Researcher: The target is shikimate kinase from an unclassified Candidatus Omnitrophota bacterium: MNRNIILIGFMGAGKTVAANELAKRLKRMVFSTDLLIEQKEGKSIAEIFKVNGEDYFRRQEEAVVADLSKKDNLIIDCGGGVFLNPKNRKSLKKNGLTFYLAASPEVVHQRTRNSRQRPLLNTSDPKKVIKDLLAKREQFYKQADHTIDTDGKTNEQVCNEIEEILSHG

The starting design is a 73-residue minibinder: QVILFKKLSDRLIEQFKKLAKNNGFELTAKKTGDGTIFTIKDIDNPDWPKQFETLIDIFSPVNGLDIEYKIKR

Modelled complex:
Amino acid sequence: MNRNIILIGFMGAGKTVAANELAKRLKRMVFSTDLLIEQKEGKSIAEIFKVNGEDYFRRQEEAVVADLSKKDNLIIDCGGGVFLNPKNRKSLKKNGLTFYLAASPEVVHQRTRNSRQRPLLNTSDPKKVIKDLLAKREQFYKQADHTIDTDGKTNEQVCNEIEEILSHG
Amino acid sequence: QVILFKKLSDRLIEQFKKLAKNNGFELTAKKTGDGTIFTIKDIDNPDWPKQFETLIDIFSPVNGLDIEYKIKR
Repeated sequence: MNRNIILIGFMGAGKTVAANELAKRLKRMVFSTDLLIEQKEGKSIAEIFKVNGEDYFRRQEEAVVADLSKKDNLIIDCGGGVFLNPKNRKSLKKNGLTFYLAASPEVVHQRTRNSRQRPLLNTSDPKKVIKDLLAKREQFYKQADHTIDTDGKTNEQVCNEIEEILSHG
Repeated sequence: QVILFKKLSDRLIEQFKKLAKNNGFELTAKKTGDGTIFTIKDIDNPDWPKQFETLIDIFSPVNGLDIEYKIKR
């Protein structure tokens, strides 16, 4: 079976690291929707939002997803907003198997917080911001074909679980 | 070698090399009068021609290009 393998989830869930490891294991090409959009625009995502707006970014995102969905045998590392759009969900599921890499708000906070020199650690409630955003998005992420719980797991363990699911068809 | 019948700017060449490197292809590039030649280092995968075709097929429409190419083993 040469359906695409599609990784979905919030920032800090480990999608990119898992996508790259799977690509090596399975000898498949890997593409990041966010990176392709940045290459297309010649700007960072933050600059695209500032200069062109979010609606423009979402249209470029939809176009990139459509282009990738026409191919098979890829690993697609989806930006966190991809699965919020029903057109993207339909396109990706048509020729792909979708995996939601789930992480608790506590784990997401921990994984997105590497430096002790940042005053952000003194903000009163960064975990609440993450929790609220995840709560808003979870209904869409859970529409993936499979959910992989990443809390307490290494990238190797996550990739092993994905491969186990792929071997059963 | 991969011969593109399209002259790519230096910016597009570097973008293509980055996309290729993320997928395990280390490339050198040479501009010609008719286009661009990419030379691939140390290929260990017999399926590399199909994979490289996929790379071009993604790169071209993403950048608004229509690239004709020829792959030489």

Where does it sit?

Modeller: Its first two helices cover target M29, F31 and L36, a hydrophobic patch bordered by K27, Q39, K40, D67 and K71. Every structure and binding effect here is a computational prediction, not a measurement. Each variant is compared with the parent sequence, the best design so far.

Researcher: Take K18E, L19R and Q51N. In helix 1, K18 grazes target Q39 and L19 rests on target F31. In helix 2, Q51 meets target M29 and hydrogen-bonds to the target's K27 backbone.

Modeller: Predicted binding is far weaker, with no reliable placement of the binder. Arginine may suit the hydrophobic patch poorly, though any of the swaps could contribute.

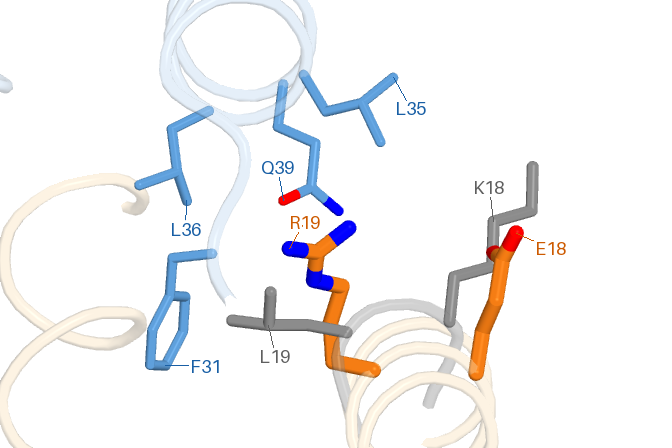
Binder swaps L19R and K18E near target F31, L35, L36 and Q39, with old side chains gray, new ones orange and target residues blue. Here and below, any dashes link polar atoms that lie close in one sampled model; the discussion ignores those that don't recur across predictions.

Researcher: What about K7N, K18V and K72I? Of these lysines, only K18 reaches the target, brushing Q39.

Modeller: They are expected to enhance affinity, and the variant becomes the parent sequence. V18 still only brushes target Q39, and N7 and I72 make no lasting contact. Binder Q15 adds a backbone hydrogen bond to target Q39, and binder T54 reaches target F31. The contacts don't show which swap is responsible.

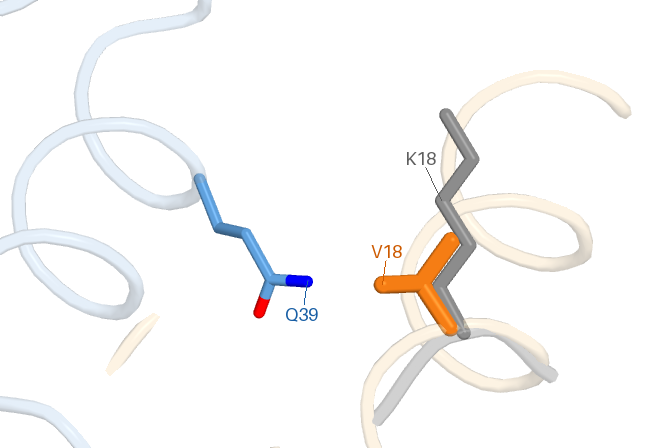
Binder swap K18V beside target Q39.

Researcher: And Q15E with L19V? In helix 1, Q15 packs against and hydrogen-bonds to target Q39, while L19 now touches target F31 and L36.

Modeller: Predicted affinity falls sharply. Glutamate cannot donate glutamine's hydrogen bond to the target's Q39 backbone, and the shorter valine misses target L36. Either loss could matter.

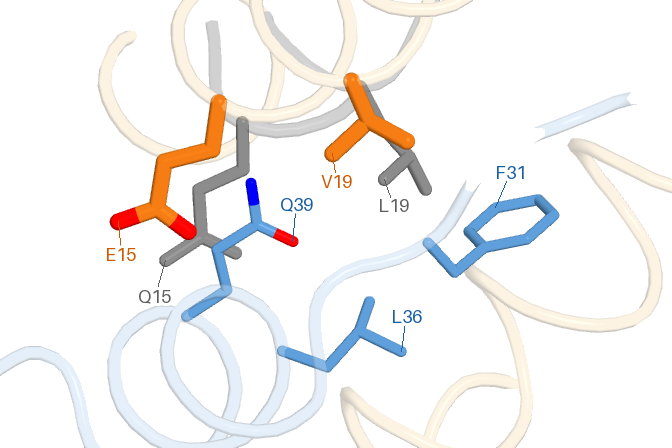
Binder swaps L19V and Q15E with target F31, L36 and Q39.

Researcher: How do N22Q and V62F fare? N22, in helix 1, skims target V30 and L35; V62, in helix 2, lies against target L36 and K40.

Modeller: Predicted binding is much weaker. Q22 stays peripheral. F62 additionally reaches target I37 and V64, but binder I58 loses target K71, so the ring may shift the helix.

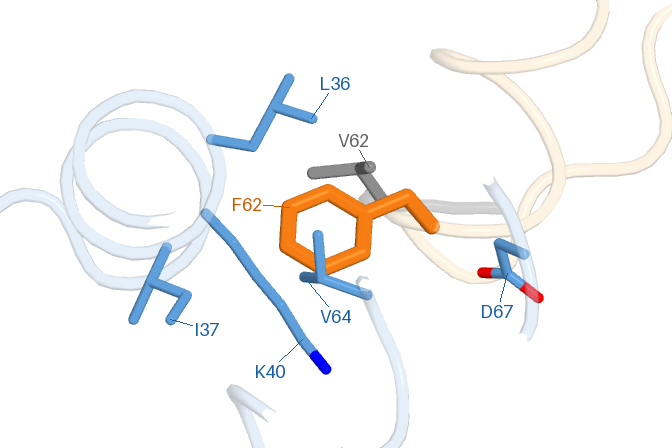
Binder swap V62F among target L36, I37, K40, V64 and D67.

Researcher: Consider Q15F and N63L. Q15 hydrogen-bonds to target Q39, and N63, in helix 2, lightly touches target Q39 and K40.

Modeller: The pair is expected to reduce affinity greatly. F15 covers target L36, Q39 and K40 without the hydrogen bonds, and L63 has no stable contact. Binder L19 and V62 both lose target L36, suggesting disturbed packing.

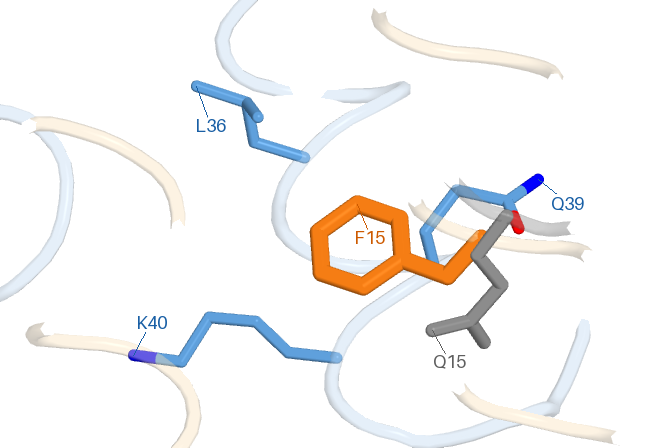
Binder swap Q15F against target L36, Q39 and K40.

Researcher: What of Q15T with N23K? Q15 engages target Q39, while N23, in helix 1, sits on target M29 and hydrogen-bonds to the target's V30 backbone.

Modeller: Predicted binding is far weaker, and the binder's position is uncertain. Both swaps remove amides that bond to target backbone, a possible cause.

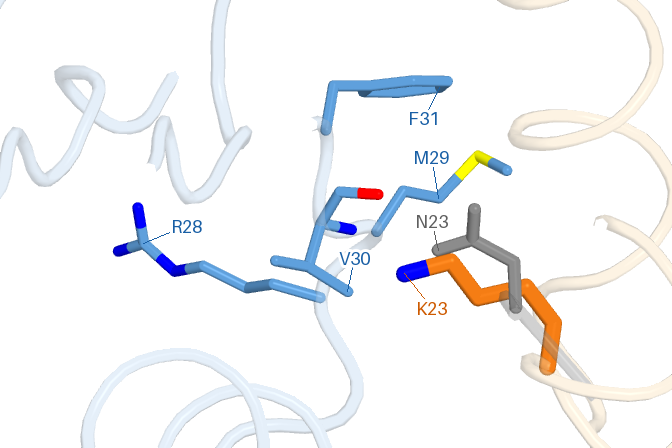
Binder swap N23K, overlaid on the parent's pose, near target R28, M29, V30 and F31.

Researcher: Then Q51H and P61L, both in helix 2? Q51 contacts target M29 and the K27 backbone; P61 only grazes target D67.

Modeller: Predicted binding is stronger, and both swaps join the parent sequence. H51 preserves glutamine's contacts, while L61 packs against target D67. Leucine offers more surface and a backbone hydrogen that proline lacks, which may help the helix, though its share isn't isolated.

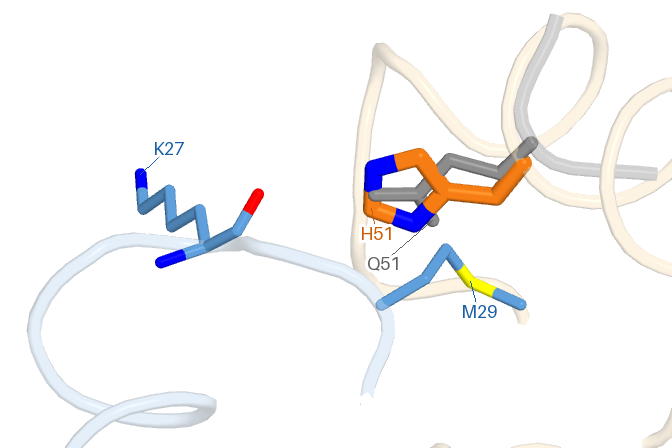
Binder swap Q51H beside target K27 and M29.

Researcher: How about R11L and N23R? R11, in helix 1, skims target Q39 and G42, and N23 holds target M29 and the V30 backbone.

Modeller: These are expected to reduce affinity severely, leaving no dependable pose. A long, charged side chain may fit badly at 23, but R11L could also contribute.

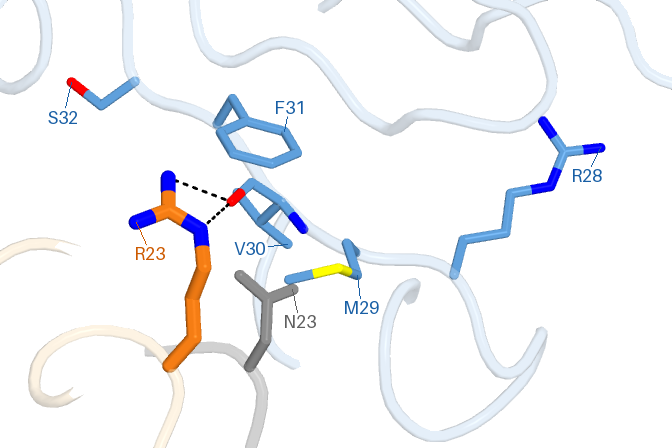
Binder swap N23R near target R28, M29, V30, F31 and S32.

Researcher: Take N23F with I58V. N23 bonds to the target's V30 backbone; I58, in helix 2, contacts target F31, L36, L68 and K71.

Modeller: Predicted affinity drops steeply. F23 lies on target M29, V30 and F31 but loses the hydrogen bond, and V58 retains only target F31 and L68. Binder L55 also loses target F31. Added hydrophobic surface may not replace asparagine's polar anchor.

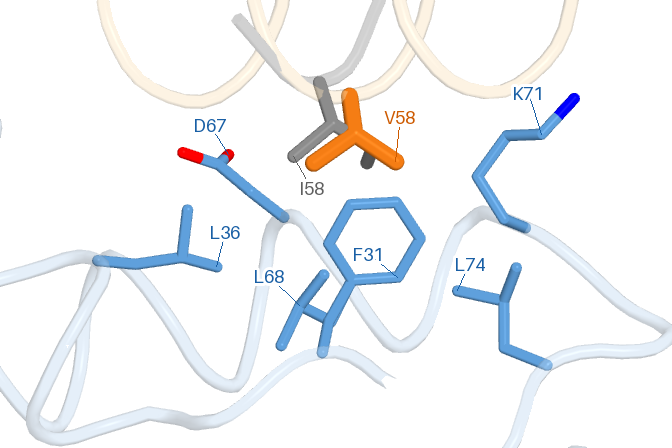
Binder swap I58V with target F31, L36, D67, L68, K71 and L74.

Researcher: And N22A with L55I? N22 brushes target V30 and L35, while L55, in helix 2, spans target M29 and F31.

Modeller: Predicted binding is much weaker. A22 remains marginal, and I55 keeps target M29 but loses F31. Isoleucine branches nearer the backbone, perhaps spoiling the fit.

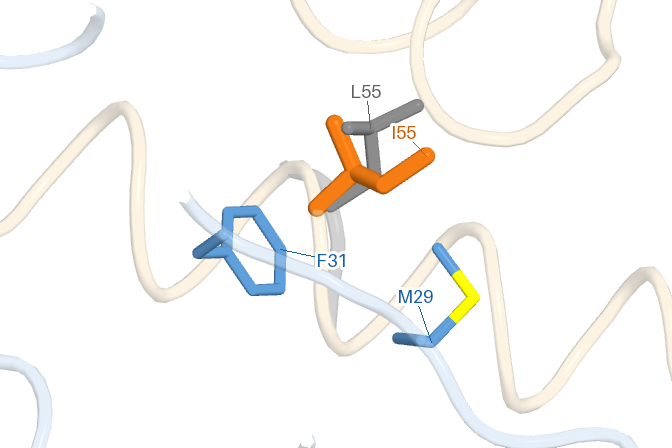
Binder swap L55I beside target M29 and F31.

Researcher: What do R11G and H51Y do? R11 skims target Q39 and G42; H51 contacts target M29 and the K27 backbone.

Modeller: They are expected to reduce affinity. Y51 keeps histidine's contacts, whereas G11 has no lasting ones. Glycine may also loosen helix 1.

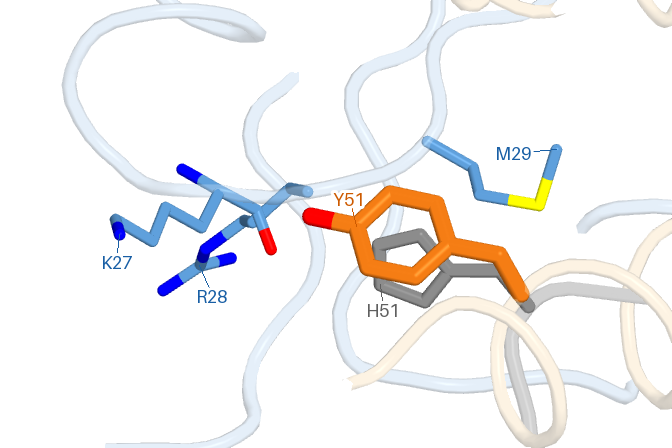
Binder swap H51Y near target K27, R28 and M29.

Researcher: Consider L19F and F25D. L19 currently rests on target L36 and Q39; F25, in a loop, grazes target M29.

Modeller: Predicted binding is far weaker. F19 adds target F31, but binder Q15 loses its hold on target Q39, and D25 makes no stable contact. The ring may crowd helix 1, or aspartate may disrupt the binder's own packing.

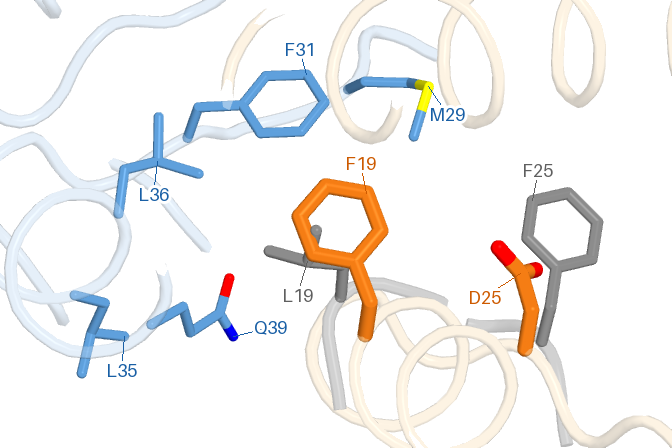
Binder swaps L19F and F25D with target M29, F31, L35, L36 and Q39.

Researcher: How about N22R and V62M? N22 brushes target V30 and L35, and V62 touches target L36 and K40.

Modeller: A large loss of affinity is predicted. R22 packs against target V30 and L35 and hydrogen-bonds to target N20, while M62 keeps valine's partners. Binder Q15 and L19 each lose an interaction with target Q39, so the longer side chains may displace helix 1.

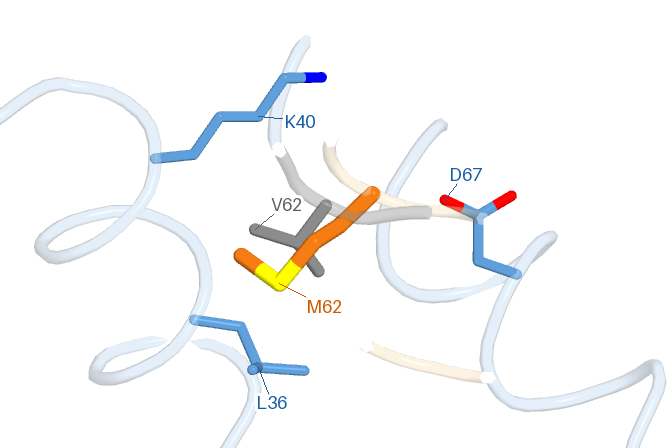
Binder swap V62M with target L36, K40 and D67.

Researcher: What about Q15F with I58V? Q15 hydrogen-bonds to target Q39, and I58 contacts target F31, L36, L68 and K71.

Modeller: Together they are expected to enhance affinity, and both enter the parent sequence. F15 covers target L36, Q39 and K40, while V58 keeps just target F31. Binder R11 bonds to the target's K40 backbone, and binder V18 and N22 settle on target Q39 and L35, although binder H51 loses its hydrogen bond. Perhaps the smaller valine lets the helices accommodate the ring. Alternatively, the earlier partners, N63L and N23F, caused those predicted losses.

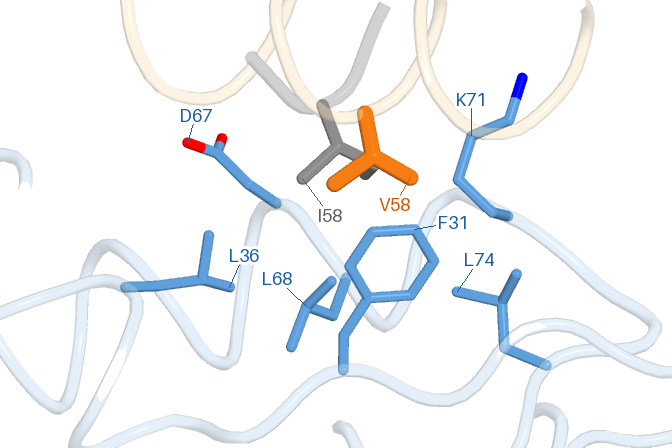
Binder swap I58V near target F31, L36, D67, L68, K71 and L74.

Researcher: And K6H, N22K and N63L? K6, in a loop, has no lasting target contact; N22 rests on target L35, and N63 grazes target K40.

Modeller: Predicted binding is weaker. K22 touches target V30 and L35 and hydrogen-bonds to target N20, while H6 and L63 make no stable contact. Binder H51 regains its hydrogen bond, but binder D47 loses a salt bridge to target K27, and binder T54 loses target F31. Those losses may outweigh the gains.

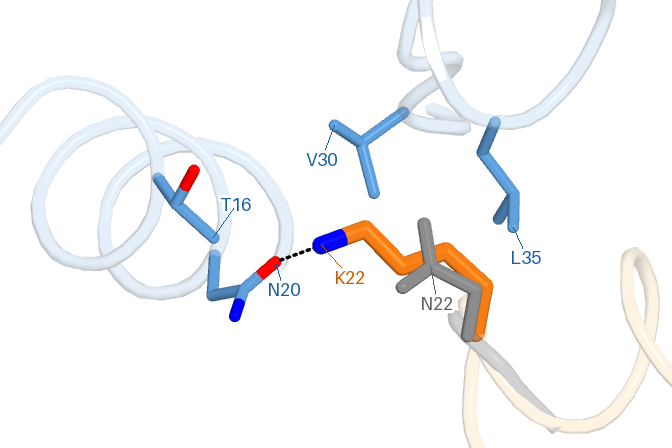
Binder swap N22K near target T16, N20, V30 and L35.

Researcher: Which design is best overall?

Modeller: The one carrying K7N, Q15F, K18V, Q51H, I58V, P61L and K72I. Its modelled interface is confident, and predicted binding is far stronger than at the start: QVILFKNLSDRLIEFFKVLAKNNGFELTAKKTGDGTIFTIKDIDNPDWPKHFETLIDVFSLVNGLDIEYKIIR

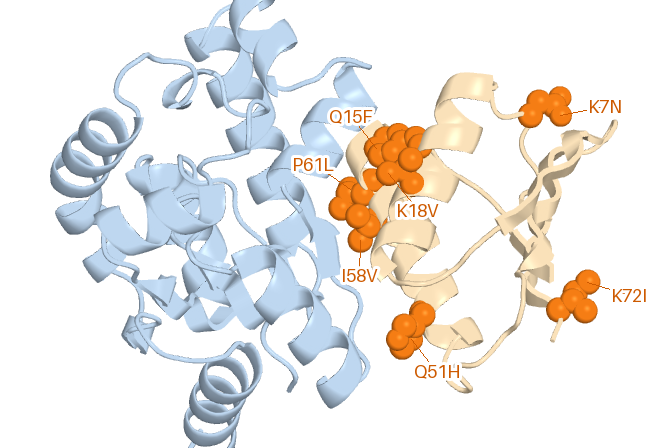
The final complex, with the target pale blue, the binder pale orange and side chains differing from the start as orange spheres.

Researcher: What does this target want from a binder?

Modeller: The predictions favor closely fitted hydrophobic side chains: binder L55 and V58, alongside T54, over the target's M29 and F31 patch, and binder F15, L19 and V62 around target L36. Binder V18, H51 and L61 pack along the edges. Polar anchors surround these: binder N23 bonds to the target's V30 backbone, binder R11 to the target's Q39 and K40 backbone, and binder D47 and D57 pair with target K27 and K71.

The predictions argue against replacing binder R11, L19, N22 or N23, enlarging V62, or introducing L55I or N63L, though these swaps always come with others. Extra contacts alone are a poor guide, and F15 and V58 are favored as a pair.